Substitutions in a nanobody against endoribonuclease YbeY

The target is endoribonuclease YbeY from the Patescibacteria group.

Target sequence: MISIEVMNLTKQKIAEKDVMLTIKKIIKKLRQKKGFSFLKTVDLSIAFIGEGEMKKINKKYRKINKPTDELSFLLSKTKTKLSGEILLCPTIINQKNYSLLTTHYSLKLNYLLAHAFLHLCGFDHKTNKQYKVMEKIAKKLY

Starting nanobody, numbered sequentially along the chain: EVQLVESGGGLVQAGGSLRLSCVASGITSGRFSMAWYRQPPGNERDWVATIPGMFTVYADSVKGRFTVSRDNAKNTLYLQMNSLEPEDTATYYCWDFRNKIWGQGTLVTVSS

A model of the two together, with the target as the first chain:
């Protein structure tokens, strides 16, 4: 069972239906891979928030006093269930170049959704090697 | 079936405080993506605050005066309203993002 809530808490236009479709595709593709049995049930919220709110949350939980493009919060993970929250800041996403072949916003968002969800699954990008592994997997999801 | 019931509305003097409750029944999950909206007399519903999970995001018009909290054990969402102004007069509704349902609303009247 996949239960997803998408919320736009900004004044910017967000194609919420496309976000919902993309994240469902990502989850379904990962479910087919070995080692992802914890994705049998997924309970996920995705919220688009402004720079000010992202800055406050990033300071509180990461101790970094500036906005970021994405924050992921794992709420629970069992053998068969994953529950978490993804926060996205469209203003920061618009400003960043993710080394994509295109700078279309929808492609940047798809890339970021895949990476945010992999973070919830336990992937890490603290090193360049970990980042490259995570990026390789993410490109196959969208 | 999920149902939402708001309570705590009433008549209050300007500068006063009220605390609203939204009780959700039929929910078994500990996670609770909810919002407060309000509808002033003769106007459209306006967003007040949303709690996607761990945090709350507020409309500019209520920042610093309103606080959202929740009790997951009671499946209850709260709205603490302080420093109330006549323009806060409205029917207040809670919204459940998962089930896409509204409560019946609770009327708040702020007199000057």
């Amino acid at each position: 069972m996949i239960s997803i809530e998408v919320m736009n808490l900004t004044k910017q236009k967000i194609a919420e239906k496309d976000v919902m479709l993309t994240i469902k595709k990502i989850i379904k593709k990962l479910r087919q891979k070995k080692g992802f049995s914890f994705l049998k049930t997924v309970d996920l919220s995705i919220a688009f928030i402004g720079e000010g709110e992202m800055k406050k949350i990033n300071k509180k939980y990461r101790k970094i006093n500036k906005p970021t493009d994405e924050l992921s919060f794992l709420l629970s993970k069992t053998k068969t269930k994953l529950s978490g929250e993804i926060l996205l800041c469209p203003t920061i996403i618009n400003q960043k170049n993710y080394s994509l072949l295109t700078t279309h916003y929808s492609l940047k968002l798809n890339y970021l959704l895949a990476h945010a969800f992999l973070h919830l699954c336990g992937f890490d990008h603290k090193t360049n090697k970990q980042y490259k592994v995570m990026e390789k997997i993410a490109k196959k999801l969208y | 079936e999920v149902q939402l019931v708001e309570s705590g509305g009433g008549l209050v003097q300007a500068g006063g405080s009220l605390r609203l409750s939204c009780v959700a029944s039929g929910i078994t999950s500990g996670r609770f993506s909810m919002a407060w909206y309000r509808q002033p007399p003769g106007n459209e519903r306006d967003w007040v605050a949303t709690i996607p999970g761990m945090f709350t995001v507020y409309a500019d018009s209520v920042k610093g005066r309103f606080t959202v909290s929740r009790d997951n054990a009671k499946n209850t969402l709260y709205l603490q309203m302080n420093s109330l102004e006549p323009e806060d007069t409205a029917t207040y509704y809670c919204w459940d993002f998962r089930n896409k349902i509204w409560g019946q609303g609770t009327l708040v009247t702020v007199s000057s």

All structures here are computed models, and the binding outcomes are predictions drawn from them, not measurements.

Step 1 is Phe97Tyr, in CDR3. The variant is predicted to gain a great deal of affinity and becomes the working design. Either ring lies against target Glu5 and Met7, but binder Ser33 now also rests on Glu5, and binder Gly53 gains a backbone hydrogen bond to target Glu85. The hydroxyl may suit this partly polar surface and help the neighboring loops settle.

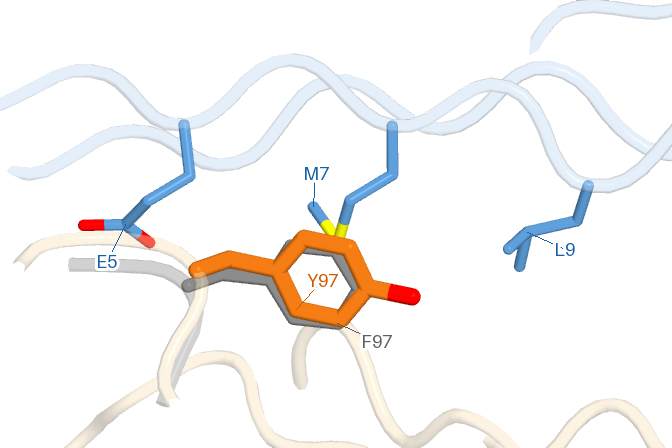
Phe97Tyr near target Glu5, Met7 and Leu9, with the old side chain gray, the new one orange and target residues blue. Only one of the repeated predictions is pictured each time, with dashes for its possible hydrogen bonds; a bond that most other predictions lack is treated as absent in the text.

Step 2 is Arg98Gly, in CDR3. Modeling suggests that the binder loses affinity. Arginine forms salt bridges with target Glu5 and Asp43, whereas glycine offers only a backbone hydrogen bond to Glu5, probably a poor trade beside two acids. Binder Gly53 also loses its bond to target Glu85.

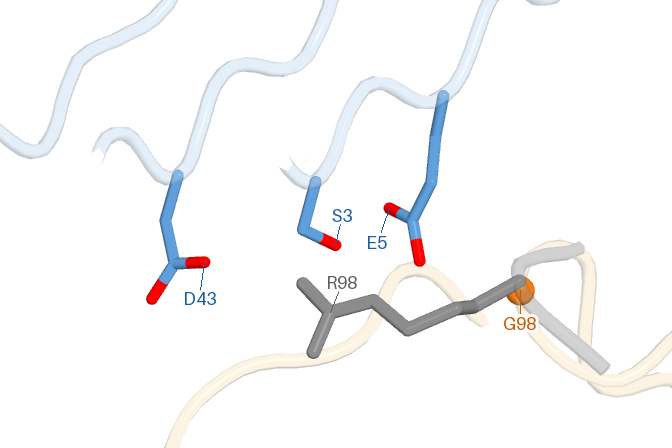
Arg98Gly with target Ser3, Glu5 and Asp43.

Step 3 is Thr50Phe, in CDR2. Predicted binding comes out far weaker than for the working design. The ring reaches target Met7 as well as threonine's partner Leu9, but binder Ser33, Pro52 and Phe55 lose contacts with target Glu5, Ser45 and Tyr61, respectively. Its bulk seems to push them out of position.

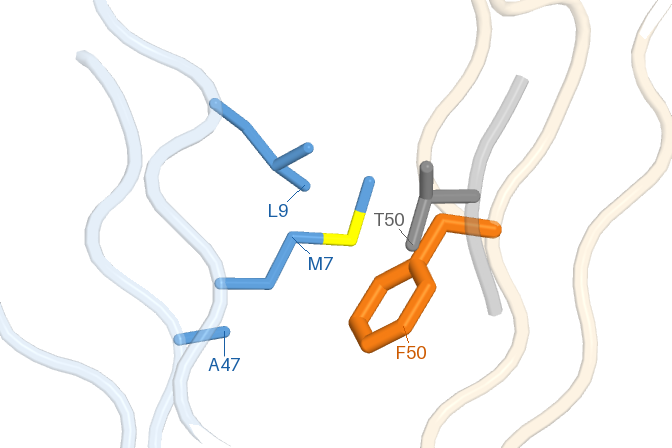
Thr50Phe with target Met7, Leu9 and Ala47.

Step 4 is Thr56Asn, in CDR2. The variant is expected to lose much affinity. Both residues only graze target Glu53, so direct contacts do not explain the drop. Binder Pro52 loses contacts with target Ser45 and Ala47, hinting at a change in loop shape.

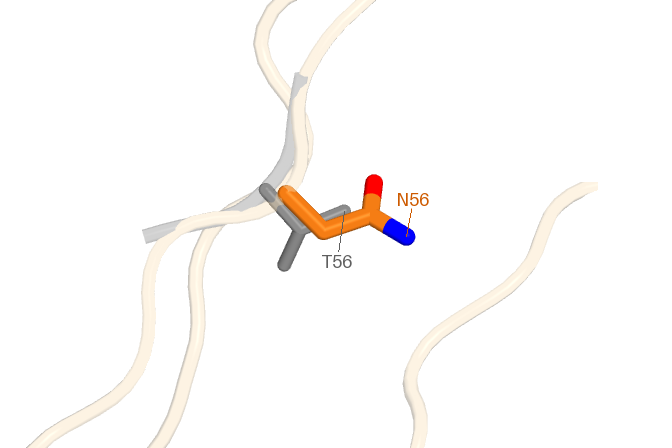
Thr56Asn, with no target residue close enough to be drawn.

Step 5 combines Ser33Leu, Gly53His and Arg98Tyr, one in each CDR. Modeling suggests a loss of affinity. Histidine reaches target Leu75, but leucine drops serine's hydrogen bond to target Glu5, and tyrosine cannot replace arginine's salt bridges. The polar losses may outweigh the new contact, though no single substitution can be blamed.

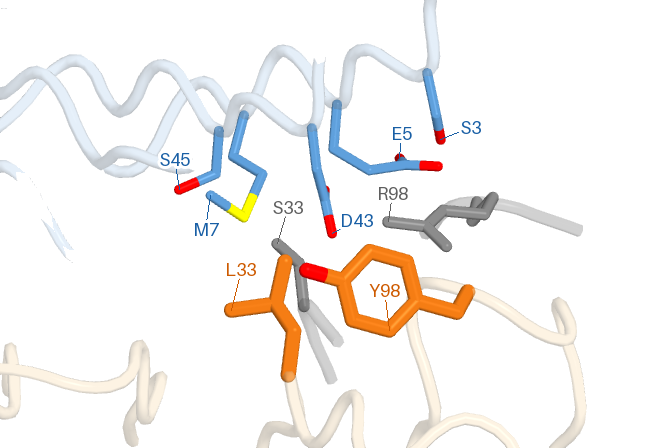
Ser33Leu and Arg98Tyr with target Glu5, Met7 and Asp43.

Step 6 is Ser33Gly, in CDR1. Computed binding comes out weaker than for the working design. Serine hydrogen-bonds to target Glu5 and fits against both it and Met7. Glycine makes only a backbone bond to Glu5, presumably leaving that space unfilled.

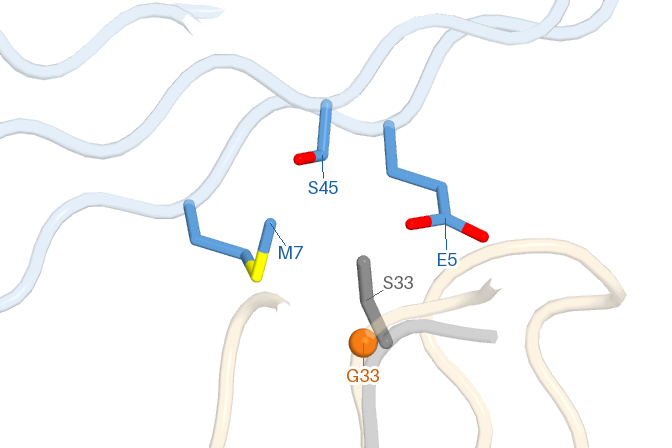
Ser33Gly with target Glu5, Met7 and Ser45.

Step 7 joins Arg31Tyr in CDR1 with Met54Pro and Phe55Leu in CDR2. The variant is predicted to lose affinity sharply, and it cannot be placed reliably on the target, so its contacts are unknown. In the working design, binder Arg31 pairs with target Glu5, while binder Met54 and Phe55 cover a hydrophobic patch of target Ile57, Tyr61, Phe73, Leu75 and Leu87. Proline, lacking an amide hydrogen, might also disrupt the backbone bond from position 54 to target Glu85.

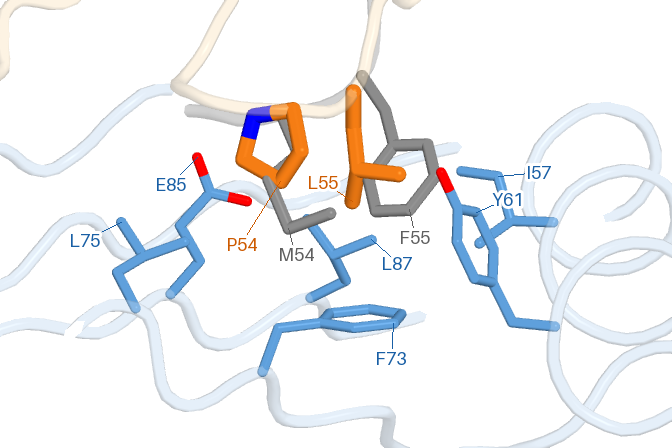
Met54Pro and Phe55Leu with target Tyr61, Phe73, Leu75 and Glu85.

Step 8 is Phe55Leu alone. Modeling suggests that affinity falls. Leucine touches the same target residues, Ile57, Tyr61, Phe73, Glu85 and Leu87, but probably fills the patch less fully than the ring. The backbone bond from binder Gly53 to target Glu85 also disappears.

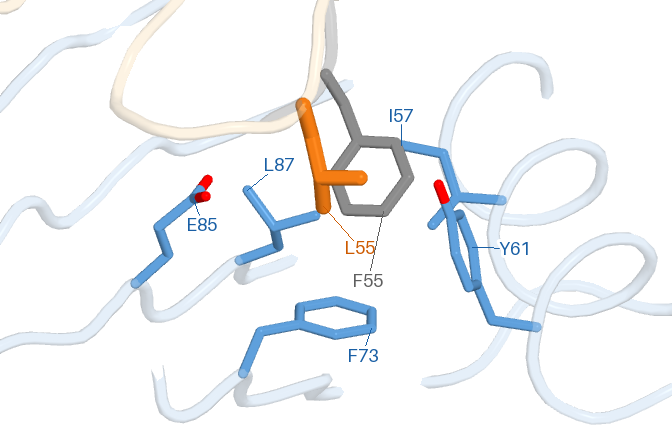
Phe55Leu with target Ile57, Tyr61, Phe73, Glu85 and Leu87.

Step 9 is Ser33Ile. Predicted binding comes out about equal to that of the working design, which keeps serine. Isoleucine still rests against target Glu5 and Met7, without the hydrogen bond. Binder Lys100 takes over the Glu5 salt bridge from Arg98, and binder Arg31 bonds to the backbone of target Gly84, so gains may offset losses.

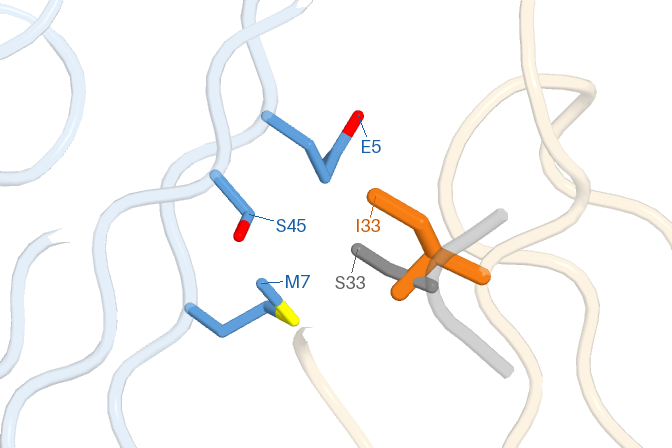
Ser33Ile with target Glu5, Met7 and Ser45.

Step 10 combines Pro52Ala and Met54Leu in CDR2 with Arg98Thr. The variant is expected to lose affinity. Proline sits against target Met7 and Ala47 with a backbone bond to Ser45, while alanine only brushes Met7 and Glu85. Threonine trades arginine's salt bridges for a hydrogen bond to target Glu5. Leucine keeps methionine's contacts with target Phe73 and Leu75, making the other two likelier causes.

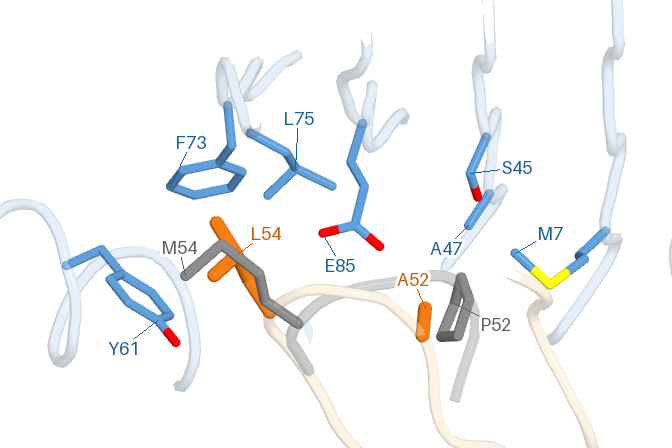
Pro52Ala and Met54Leu with target Met7, Ala47, Phe73 and Leu75.

Step 11 combines Arg31His in CDR1 with Gly53Ile and Val57Ile in CDR2. Modeling suggests that the binder loses affinity. The isoleucines add contacts, with target Ser45 and Leu75 from position 53 and target Ile49 from position 57. Histidine, however, exchanges a salt bridge to target Glu5 for a backbone bond to Asp43, and binder Ser33 and Tyr97 no longer press against Glu5. A looser hold on that acid may be the cost.

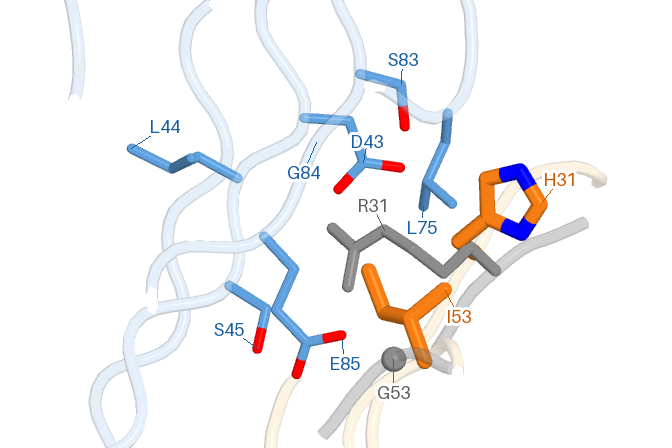
Arg31His and Gly53Ile with target Asp43, Ser45, Leu75 and Glu85.

Step 12 joins Ser29Asp and Arg31Thr in CDR1 with the reversion Tyr97Phe. Predicted binding comes out far weaker, with no dependable model of the complex. Undoing step 1 plausibly contributes, as may removing arginine's charge beside target Glu5 and placing an acid near target Asp43.

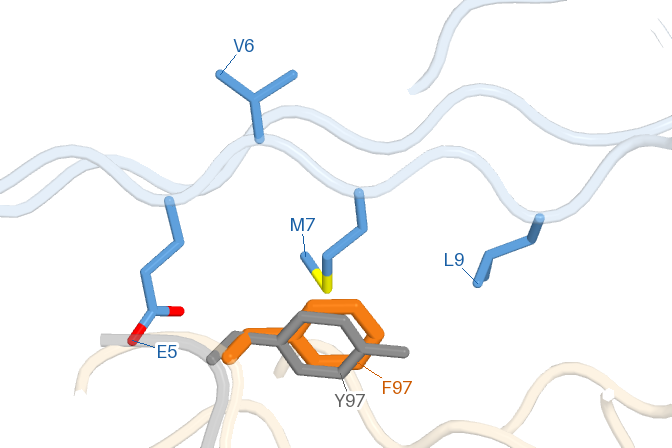
Tyr97Phe with target Glu5, Val6, Met7 and Leu9.

Step 13 combines Ser29Arg, Gly53Tyr and Phe55Trp. The variant is predicted to suffer a large loss of affinity. Arginine finds no lasting partner. Tyrosine hydrogen-bonds to target Asp43, but tryptophan gives up target Tyr61 and Phe73 for Ala47 and Ile49, and binder Pro52 loses contacts with target Ser45 and Ala47. Two enlarged side chains may crowd CDR2.

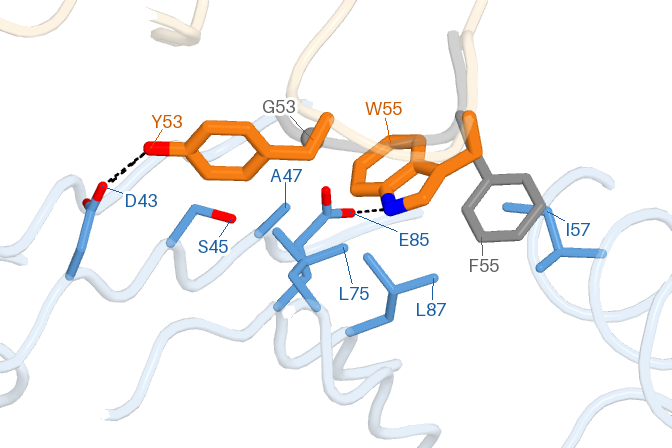
Gly53Tyr and Phe55Trp with target Asp43, Ser45, Ala47 and Glu85.

Step 14 combines Gly53Lys, Met54Leu and Val57Phe, all in CDR2. Modeling suggests that the binder gains affinity, and all three enter the working design. Lysine keeps the backbone bond to target Glu85, lies along Leu44, Ser45 and Leu75, and forms salt bridges with Glu5 and Asp43. Leucine holds target Phe73 and Leu75, while phenylalanine adds target Ile49 and Ile57 to valine's partners, Leu9 and Glu53. Charge pairing and wider hydrophobic cover probably outweigh binder Pro52's lost contacts with target Ser45 and Ala47, but the credit cannot be divided.

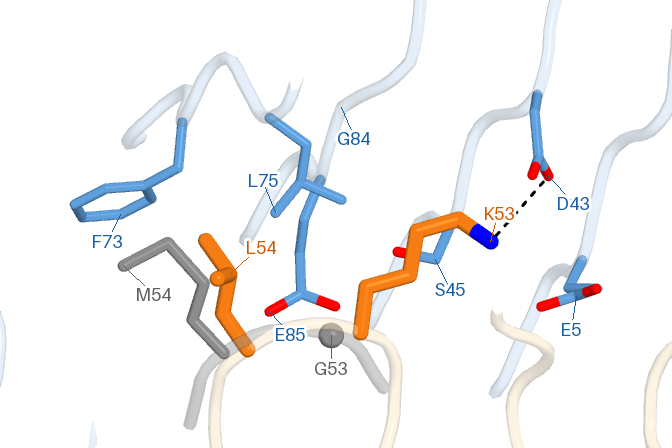
Gly53Lys and Met54Leu with target Glu5, Asp43, Phe73, Leu75 and Glu85.

Step 15 joins Phe32Arg and Ser33His in CDR1 with Thr50Ile. Computed binding comes out far weaker than for the new working design. Arginine makes no stable contact, and isoleucine meets target Leu9 as threonine does. Histidine loses serine's hydrogen bonds to target Glu5 and its contact with Met7, and binder Lys53 loses its Glu5 salt bridge, which suggests a disturbed polar network.

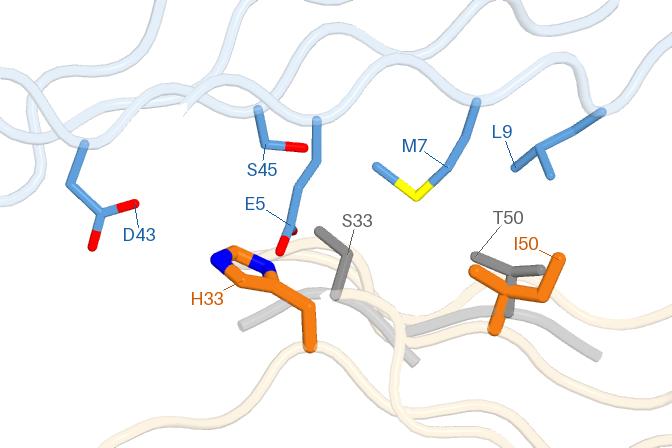
Ser33His and Thr50Ile with target Glu5, Met7 and Leu9.

Step 16 is Phe32Arg alone. The variant is expected to keep about the affinity of the working design, and it is not carried forward. Either side chain only skims target Glu5, so the drop in step 15 more likely involves the other two substitutions.

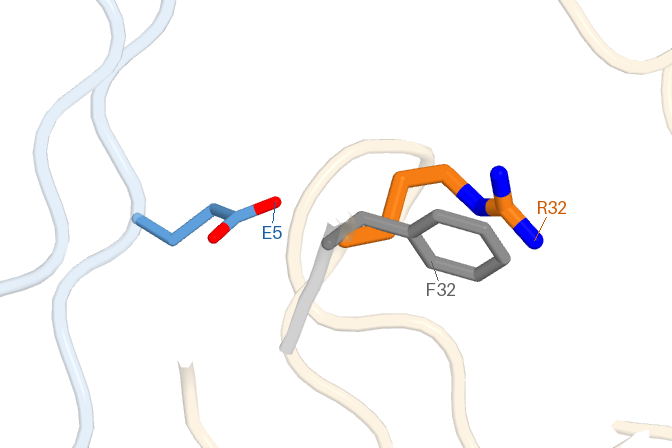
Phe32Arg with target Glu5.

Step 17 is Arg98Met. Modeling suggests reduced affinity. Methionine lies against target Ser3 and Glu5 but cannot form salt bridges with Glu5 and Asp43. Length apparently does not replace charge, even with binder Lys53 present.

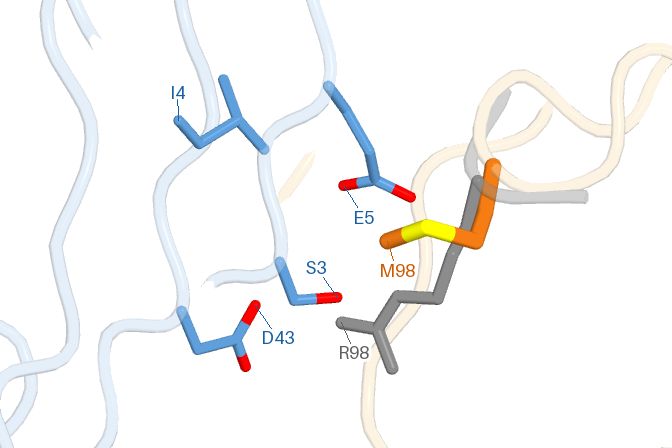
Arg98Met with target Ser3, Ile4, Glu5 and Asp43.

Step 18 is Phe57Tyr. Predicted binding comes out weaker than for the working design. Both rings touch target Leu9, Ile49, Glu53 and Ile57, so the contacts leave the difference unexplained. Burying a hydroxyl among mostly nonpolar neighbors may be costly.

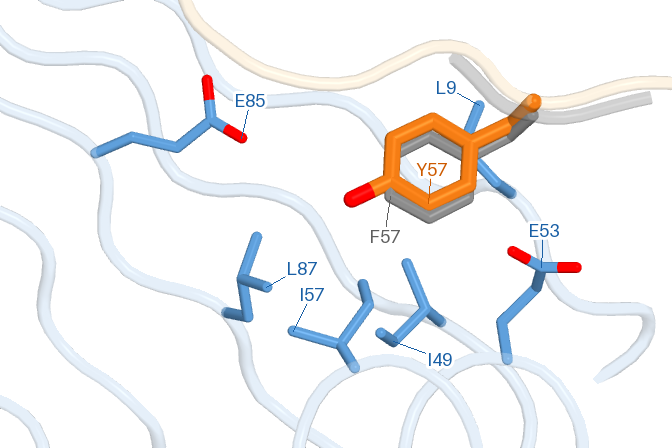
Phe57Tyr with target Leu9, Ile49, Glu53 and Ile57.

The best design overall is that of step 14, which carries Gly53Lys, Met54Leu, Val57Phe and Phe97Tyr. It is predicted to bind far more strongly than the starting nanobody, through a confidently modeled interface.

Final sequence: EVQLVESGGGLVQAGGSLRLSCVASGITSGRFSMAWYRQPPGNERDWVATIPKLFTFYADSVKGRFTVSRDNAKNTLYLQMNSLEPEDTATYYCWDYRNKIWGQGTLVTVSS

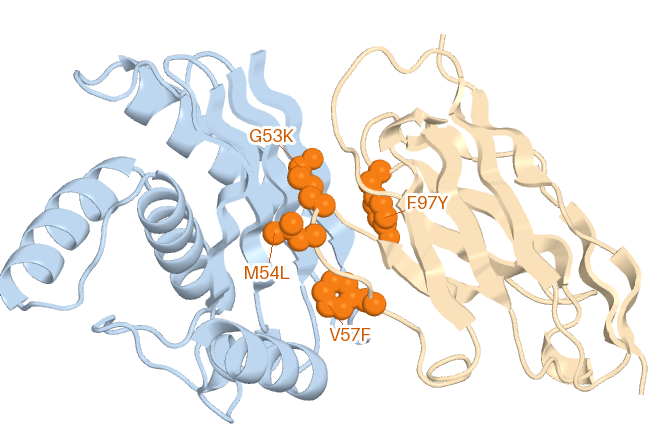
The final complex, with the target pale blue, the binder pale orange and side chains that differ from the start as orange spheres.

The predictions favor a binder that brings positive charge to target Glu5 and Asp43, here through Lys53 and Arg98. Every variant that replaces binder Arg98 fares worse. Over target Glu5 and Met7, they favor tyrosine at binder position 97, the one substitution that gives a large predicted gain alone, and serine at 33, where isoleucine is tolerated but glycine falls short.

On the target's hydrophobic surface, they favor nonpolar CDR2 side chains: leucine or methionine at 54 against target Phe73 and Leu75, phenylalanine at 55 against target Ile57, Tyr61, Phe73 and Leu87, and phenylalanine at 57 against target Leu9 and Ile49. The best design also keeps binder Pro52 on target Met7, and backbone bonds from positions 53 and 54 to target Glu85. The changes to avoid in the binder are a bulky ring at 50, leucine at 55, asparagine at 56 and a ring hydroxyl at 57. Added contacts seem to help little when they come at the expense of those around target Glu5.